Editing a minibinder against an AraC effector-binding domain

The starting design was a 64-residue minibinder with three helices, resting mainly by its first helix against the AraC effector-binding domain-containing protein from Tessaracoccus. All structures and binding effects described here were computed, not observed.

Target sequence: MSDTLISSDAGWPEPALLEGEAIPTAVVRHDGVTVADLRDLFDSAYSKVALALGAQSNPPAGPAIAVYEGDVASTFSIEIGFPVDTALADPQDDIVGSELPPGPLAALTHIGPYDRLPDAWASLMGWLSTEGHTPGRRFGEIYVSEPGPDADPERLRTDLFVTLA

Starting binder sequence: MSAREKPAVQSVLFYMLARLKYDPDISPEEIERYLSIIEELMEQTDDPEEQALLQSFYDIIKAR

The two are predicted to dock like this:
């Protein structure tokens, strides 16, 4: 009934509109960053969040996420972390409570290596245009598959989303 | 987690390109900022395949 960004085992093999509720997250947040800054921001971020959540008996409730907000051609915000069952009341060190956005939003599941993400984004954004929707300010990735040396790149699942204006 | 940094840069870059292609309201100032971002990304990498990909994006945006 409620389609949320982390509720579907099958994902969205074709672009889809979701209307589900926001999902609480625990994240490291960086404001005022540029695309060029991104390479350095992911070092240790997921481990830091996971360790802080474990210390609070509030472990990750789903896959790793990244959420971007704002003008990617200038400066924007990024949140790096995990969904949680219990929303964070207070910041813990660098870890703050946030959310995967509620609907209306569009999502698309990419199955395959990361270097084919351009095709997935083009499909999602082209579909938005065809359907007459304007992209909102937030977009991101859900890394449903954990990458690793034993992972088959052709089976990696990355869900993409963008909010609607 | 360093494996995820490459997808994040690629994801945001490809979101930018999709926005450029499908959003008629993108300003000339935004286009120039996209070009500057791509130039900076090319300086960050020694991978010739990544440089070739970034160059192709630069050329597409510059032709706009």
């Amino acid at each position: 009934m409620s389609d949320t960004l982390i509720s579907s085992d099958a994902g969205w093999p074709e672009p889809a509109l979701l209307e589900g509720e926001a999902i609480p997250t625990a994240v490291v947040r960086h404001d005022g960053v540029t695309v060029a800054d991104l390479r350095d921001l992911f070092d240790s971020a997921y481990s830091k969040v996971a360790l802080a959540l474990g210390a609070q008996s509030n472990p990750p409730a789903g896959p790793a996420i990244a959420v971007y907000e704002g003008d990617v051609a200038s400066t924007f915000s990024i949140e790096i972390g995990f969904p949680v069952d219990t929303a964070l009341a207070d910041p813990q060190d660098d870890i703050v409570g946030s959310e995967l956005p509620p609907g209306p939003l569009a999502a698309l599941t990419h199955i395959g290596p990361y270097d084919r993400l351009p095709d997935a984004w083009a499909s999602l954004m082209g579909w938005l245009s065809t359907e007459g929707h304007t992209p909102g300010r937030r977009f991101g990735e859900i890394y449903v598959s954990e990458p690793g040396p034993d992972a088959d790149p052709e089976r990696l699942r990355t869900d993409l989303f963008v909010t609607l204006a | 987690m360093s494996a995820r940094e490459k997808p994040a840069v690629q994801s945001v870059l490809f979101y930018m390109l999709a926005r450029l292609k499908y959003d008629p309201d993108i300003s000339p100032e935004e286009i120039e900022r996209y070009l500057s971002i791509i130039e900076e990304l090319m300086e960050q990498t020694d991978d010739p395949e990544e440089q070739a990909l970034l160059q192709s994006f630069y050329d597409i945006i510059k032709a706009r």

Along that first helix, binder Val9 and Val12 met target Leu38, while binder Phe14, Tyr15, Ala18, Arg19 and Tyr22 covered a largely nonpolar surface around target Trp121 and Met125. The second helix lay over target Val35, Ala36 and Ala73, and Glu50 in the third formed a salt bridge with target Arg39. The binder's N-terminal loop reached toward target Tyr46, Tyr114 and Tyr143. Each trial was made on the running best and compared with it.

1. A18R ranked worse. Binder Ala18, in the first helix, had sat against target Trp121 and Met125, and with arginine there the binder could not be placed reliably. Alanine's methyl group fits where two surfaces come close, so a long, charged replacement probably lacked room. The starting design remained the running best.

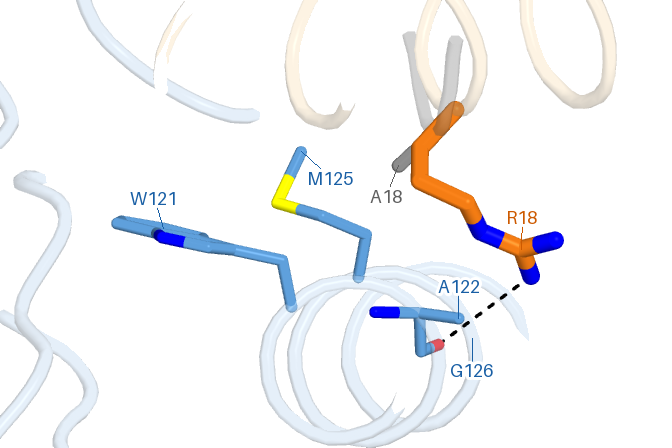
A18R near target Trp121, Ala122, Met125 and Gly126, with the old side chain in gray, the new one in orange and target residues in blue. In every panel, a dashed line is a polar contact in that particular model; the description keeps to bonds found in a majority of the models.

2. M16L left the ranking about the same. Leucine touched target Val72 from the first helix just as methionine had, although binder Arg33 lost its packing against target Ala73. Either nonpolar side chain seemed able to cover this spot. The edit was not kept.

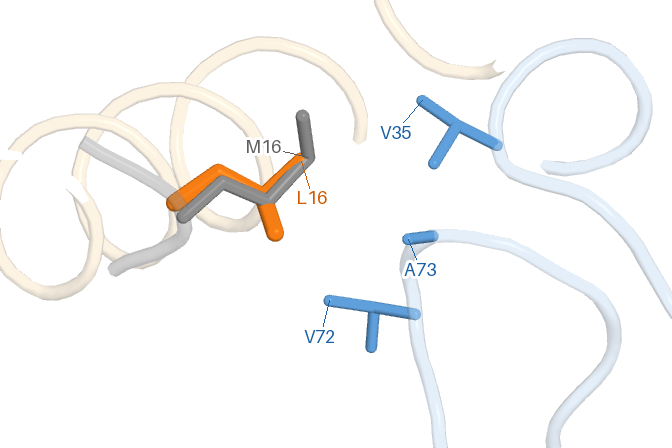
M16L beside target Val35, Val72 and Ala73.

3. With P7N, the modelled interaction was essentially unchanged. Pro7, in the binder's N-terminal loop, had leaned on target Tyr114 and Tyr143. Asparagine still met Tyr114 and made hydrogen bonds to target Glu141 and Tyr143, while binder Met1 and Glu5 picked up contacts with target Arg39 and Asp43. New hydrogen bonds replace ones made with water, which may be why they brought no net gain. Proline stayed.

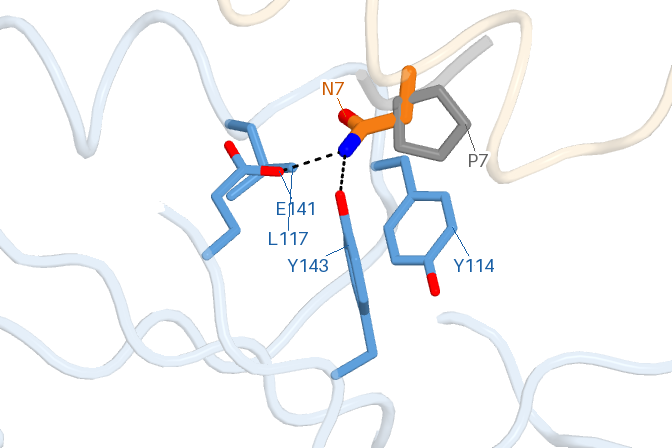
P7N with target Tyr114, Leu117, Glu141 and Tyr143.

4. R33T ranked about level with the running best and was set aside. On the second helix, binder Arg33 had formed a salt bridge with target Asp71 and a hydrogen bond to the backbone of target Ala73. Threonine retained only the packing against Ala73, suggesting that the polar links were worth little.

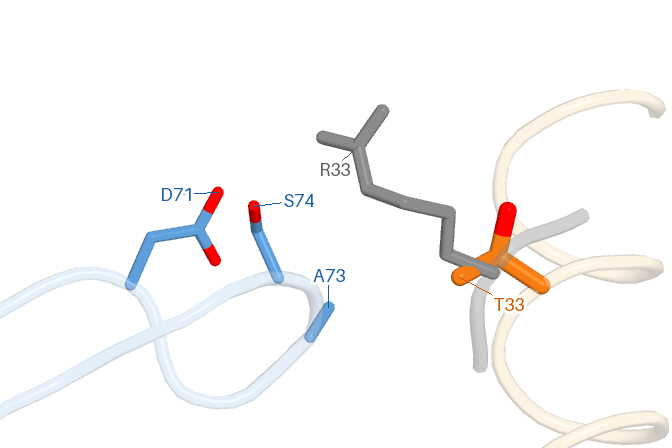
R33T next to target Asp71, Ala73 and Ser74.

5. E5P+L41P made the modelled interaction weaker. Binder Glu5 had rested on target Arg39 from the N-terminal loop, and binder Leu41 on target Val35 and Ala36 from the second helix. The variant had no dependable bound arrangement. Proline lacks the amide hydrogen that a helix needs, making position 41 a natural suspect, but the two edits were not separated. Both were dropped.

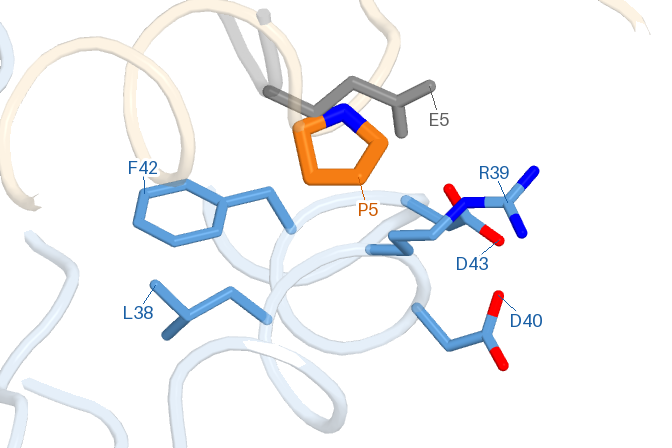
E5P near target Leu38, Arg39, Phe42 and Asp43.

6. R19V made little difference to the ranking. Binder Arg19 had stretched from the first helix across target Met125 and Pro135, whereas the shorter valine only grazed Met125. Binder Tyr15 also lost touch with target Val72, and binder Glu30 no longer sat close to the like-charged target Asp71. The losses may have been minor, or offset by less repulsion. Arginine was retained.

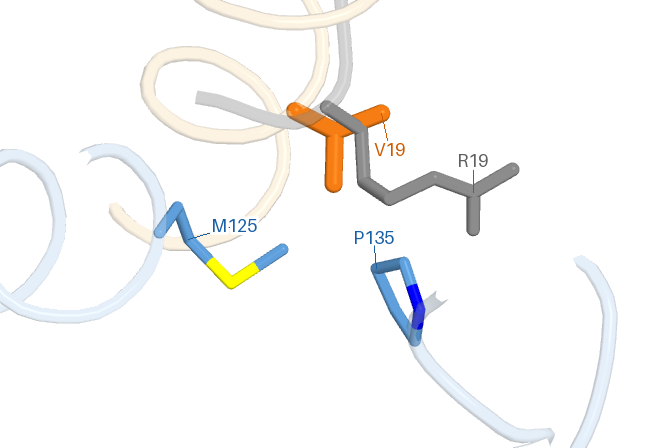
R19V with target Met125 and Pro135.

7. R33V also ranked about the same. Like threonine, valine stayed against target Ala73 while giving up the backbone hydrogen bond and the salt bridge to target Asp71. Binder Glu30 was again clear of Asp71. With a polar and a nonpolar substitute both tolerated, position 33 appeared not to need its charge. The starting design still stood.

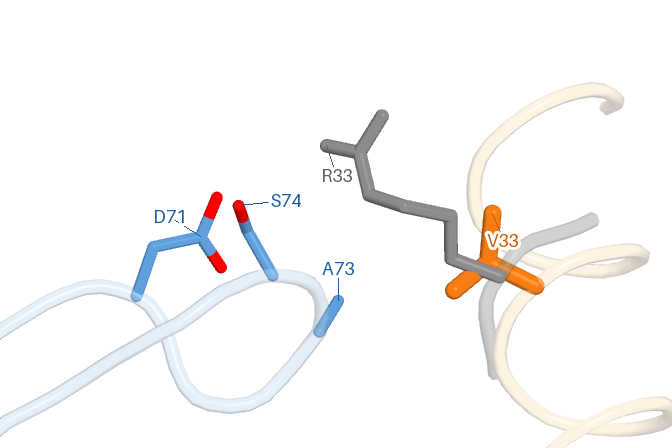
R33V alongside target Asp71, Ala73 and Ser74.

8. For I37Q, the ranking hardly moved. Binder Ile37, on the second helix, had bridged target Val35 and Ala73, and glutamine lay against target Thr34 instead. Trading a nonpolar contact for a more polar neighbor seemed to cost little in this design, and the edit was not carried forward.

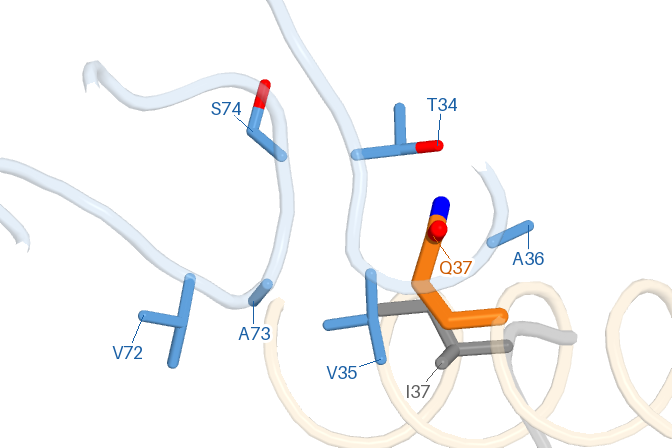
I37Q among target Thr34, Val35, Ala36, Val72 and Ala73.

9. Q10Y made the modelled interaction far stronger and became the running best. Binder Gln10, early in the first helix, had only brushed target Tyr114, and tyrosine had no consistent target contact at all. The changes showed up in the binder's N-terminal loop. Met1 settled against target Asp115, Ala3 made a backbone-to-backbone hydrogen bond with target Tyr114, and Arg4 left target Tyr46 and Tyr143 and hydrogen-bonded to the backbone of target Ala151. The aromatic ring may have helped indirectly, by favoring a different position for that loop.

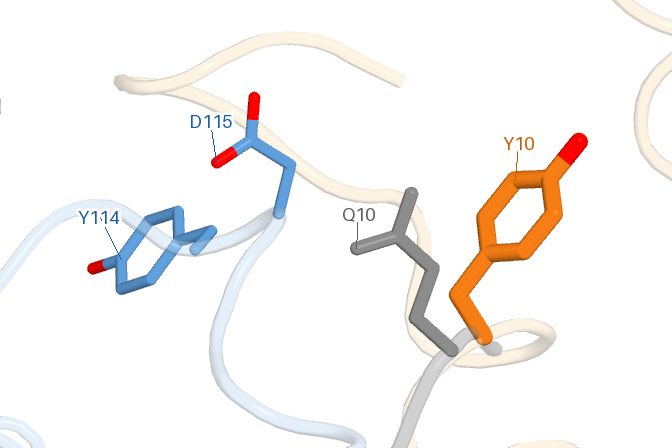
Q10Y near target Tyr114 and Asp115.

10. A18R, now on the Tyr10 design, ranked far worse and was rejected. Alanine's contact with target Trp121 and Met125 again gave way to a complex with no trustworthy placement. The rearranged N-terminal loop evidently could not make up for a bulky, charged residue at this point on the first helix.

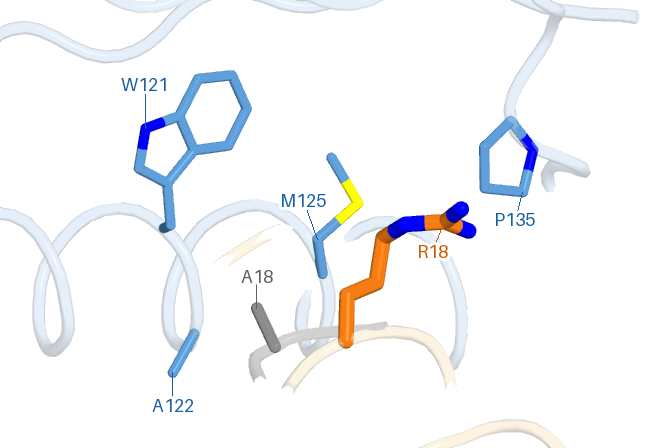
A18R with target Trp121, Ala122, Met125 and Pro135.

11. E5D weakened the modelled interaction. Neither side chain did much directly: binder Glu5 had skimmed target Tyr114, and aspartate skimmed target Phe42. Around it, however, the N-terminal loop lost Met1's contact with target Asp115 and the hydrogen bonds from Ala3 to target Tyr114 and from Arg4 to target Ala151, though Ala3 now lay against Tyr114. The charge was the same, so the shorter side chain may have changed the loop's preferred shape. Glutamate stayed.

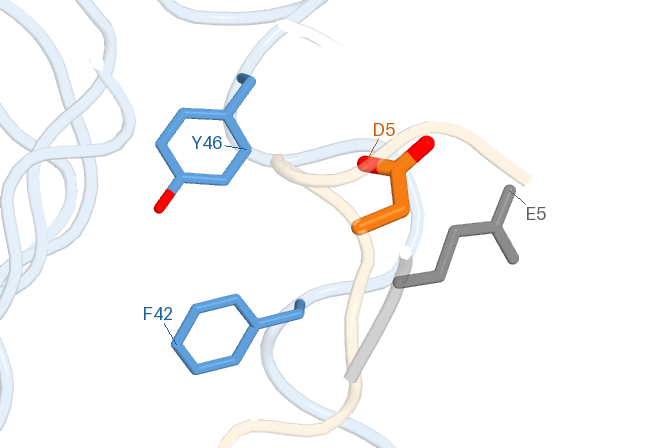
E5D near target Phe42 and Tyr46, with the old binder laid onto the new pose.

12. A3G+F14Y ranked far worse, and neither edit was kept. In the N-terminal loop, binder Ala3 had hydrogen-bonded to target Tyr114 and touched target Pro153, while glycine came only lightly against target Tyr114 and Pro147. Binder Met1 and Arg4 lost contacts too, although Pro7 gained one with target Tyr143. In the first helix, Tyr14 kept phenylalanine's contacts with target Pro118 and Trp121 but not Leu117. Glycine could have loosened the loop, or the added hydroxyl could have suited the nonpolar patch poorly, and this trial could not tell which.

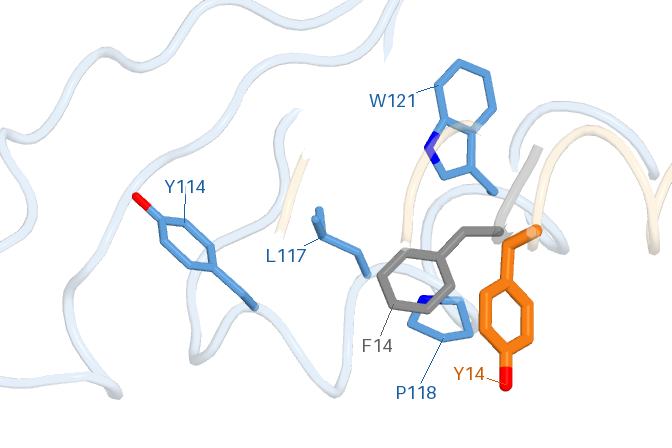
F14Y against target Tyr114, Leu117, Pro118 and Trp121.

13. With I37M the design ranked worse, so isoleucine remained. Methionine reached target Val35 but not Ala73, and binder Val9 on the neighboring helix came away from target Leu38 and Arg39. Since glutamine had also lost Ala73 without penalty in the starting design, that loss alone was an unconvincing explanation. The Tyr10 design may have been more sensitive to how the two helices were seated.

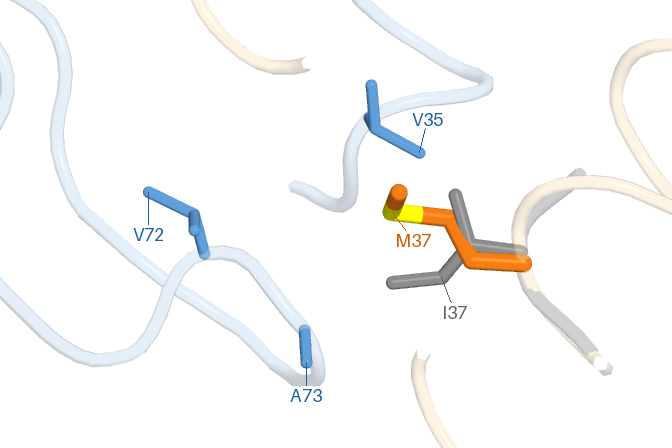
I37M beside target Val35, Val72 and Ala73.

14. Y22R left the modelled interaction far weaker. Near the end of the first helix, binder Tyr22 had spread over target Ala122, Met125, Gly126 and Ser129. With arginine, the binding position became uncertain. Small residues such as glycine and alanine leave a flat stretch of helix that suits an aromatic ring, and a flexible, charged chain probably covered it poorly. The edit was discarded.

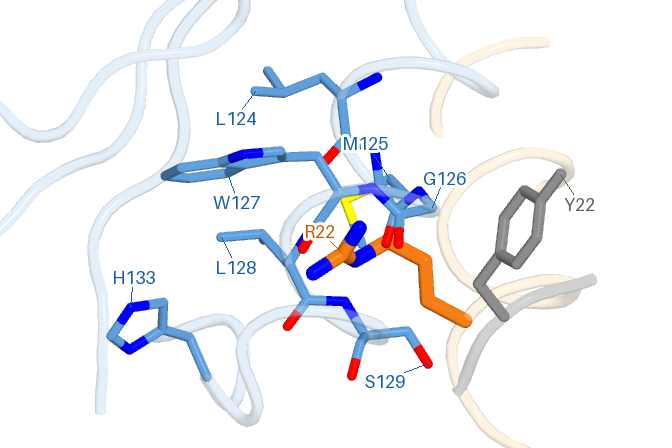
Y22R near target Met125, Gly126 and Ser129, with the variant laid onto the earlier design's pose.

15. Y15E ranked far worse and was also dropped. Binder Tyr15 had reached from the middle of the first helix to target Val72, Trp121, Met125 and Phe139. The glutamate variant yielded no credible docked structure. It removed a large ring and put a negative charge among nonpolar residues, either of which would be expected to be costly.

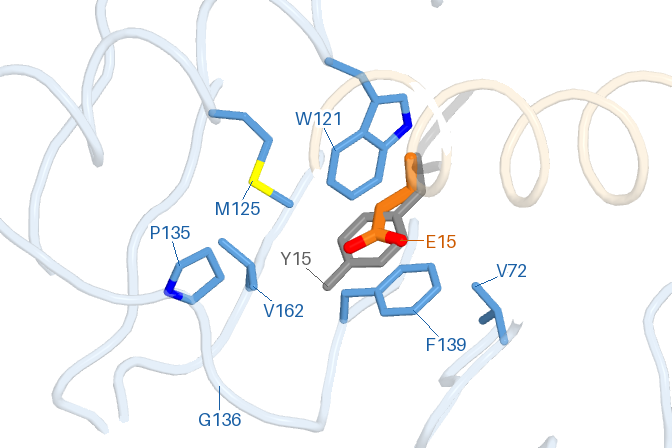
Y15E among target Val72, Trp121, Met125 and Phe139.

16. After I37L, the modelled interaction was far weaker. Leucine touched target Val35 and Ala73 just as isoleucine had, so the local contacts did not explain the drop. Farther away, binder Ala8 gained a hydrogen bond to target Tyr68 and binder Ser11 moved against target Glu141, but the N-terminal loop lost its links to target Asp115 and the backbones of Tyr114 and Ala151. Moving the side chain's branch point may have shifted the whole binder slightly. The Tyr10 design remained the running best.

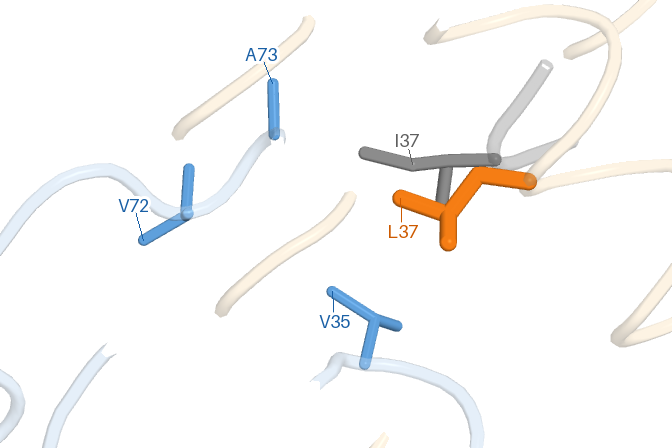
I37L with target Val35, Val72 and Ala73.

17. L13V+R33K ranked better and became the running best. Binder Leu13, in the first helix, had made no lasting target contact, and valine just reached target Val35. On the second helix, lysine kept arginine's packing against target Ala73 but lost the hydrogen bond to its backbone. These small changes did not account for the gain, and neither edit was tried alone, so both were carried forward with the credit unassigned.

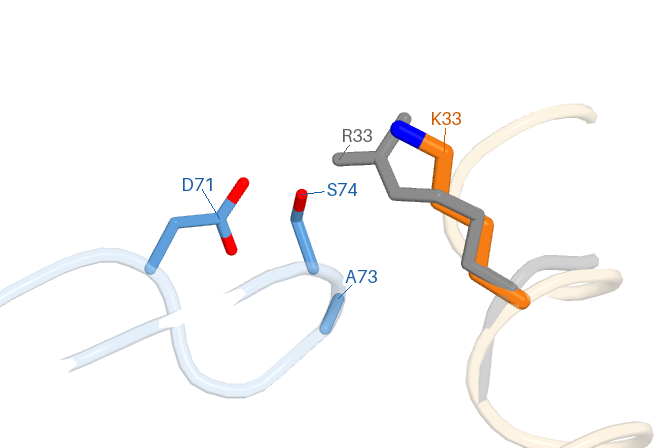
R33K next to target Asp71, Ala73 and Ser74.

18. I37V gave a weaker modelled interaction and was not kept. Valine preserved the contacts with target Val35 and Ala73, but binder Tyr15 lost target Val72. Valine is branched like isoleucine and one carbon smaller, so it may have filled the space less fully and let the neighboring helix shift.

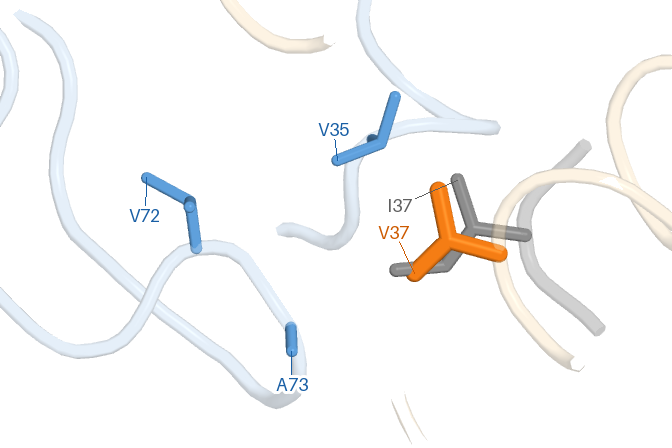
I37V near target Val35, Val72 and Ala73.

19. A18R, applied to the new running best, ranked far worse. Once again, replacing the alanine that lay against target Trp121 and Met125 left no reliable model of the complex. The same result in three backgrounds pointed to a local problem, most likely size, charge or both. Ala18 stayed.

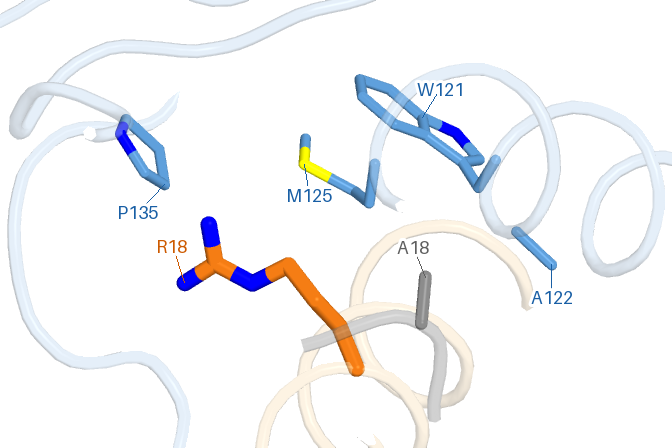
A18R shown with target Trp121, Ala122, Met125 and Pro135.

The best design overall came from trial 17 and carried Q10Y+L13V+R33K. It ranked far better than the start, and its interface was predicted with confidence.

Final binder sequence: MSAREKPAVYSVVFYMLARLKYDPDISPEEIEKYLSIIEELMEQTDDPEEQALLQSFYDIIKAR

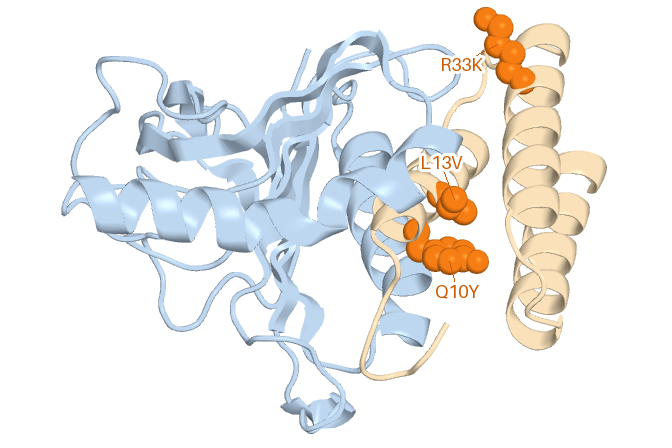
The whole final complex, with the target in pale blue, the binder in pale orange and the side chains that differ from the start as orange spheres.

The predictions favored, above all, a helix that covered target Trp121 and Met125 with uncharged side chains of the right shape. That meant an aromatic ring at binder position 15 reaching target Val72 and Phe139, a small residue at 18, and another ring at 22 over target Gly126. The charged replacements tried at these positions all ranked worse. Binder Phe14 covered target Leu117 and Pro118, and binder Val9 and Val12 met target Val35 and Leu38, though none of them was changed alone.

The predictions also favored tyrosine at binder position 10, together with an N-terminal loop held against target Tyr114, Asp115 and Ala151. Several lower-ranked variants had lost that arrangement. In the final model, binder Lys6 and Ser11 supplied polar partners for target Glu141 and Tyr143, and binder Gln44 and Glu50 did so for target Arg39, but their importance was not tested.

On the second helix, isoleucine was preferred at position 37 over methionine, leucine and valine once Tyr10 was present, although glutamine had been tolerated before. Positions 7, 16, 19 and 33 accepted the substitutes tried, and neither extra hydrogen bonds at 7 nor the salt bridge at 33 brought a predicted advantage. Besides charge on the aromatic face, the changes to avoid were aspartate at 5 and the pairs E5P+L41P and A3G+F14Y.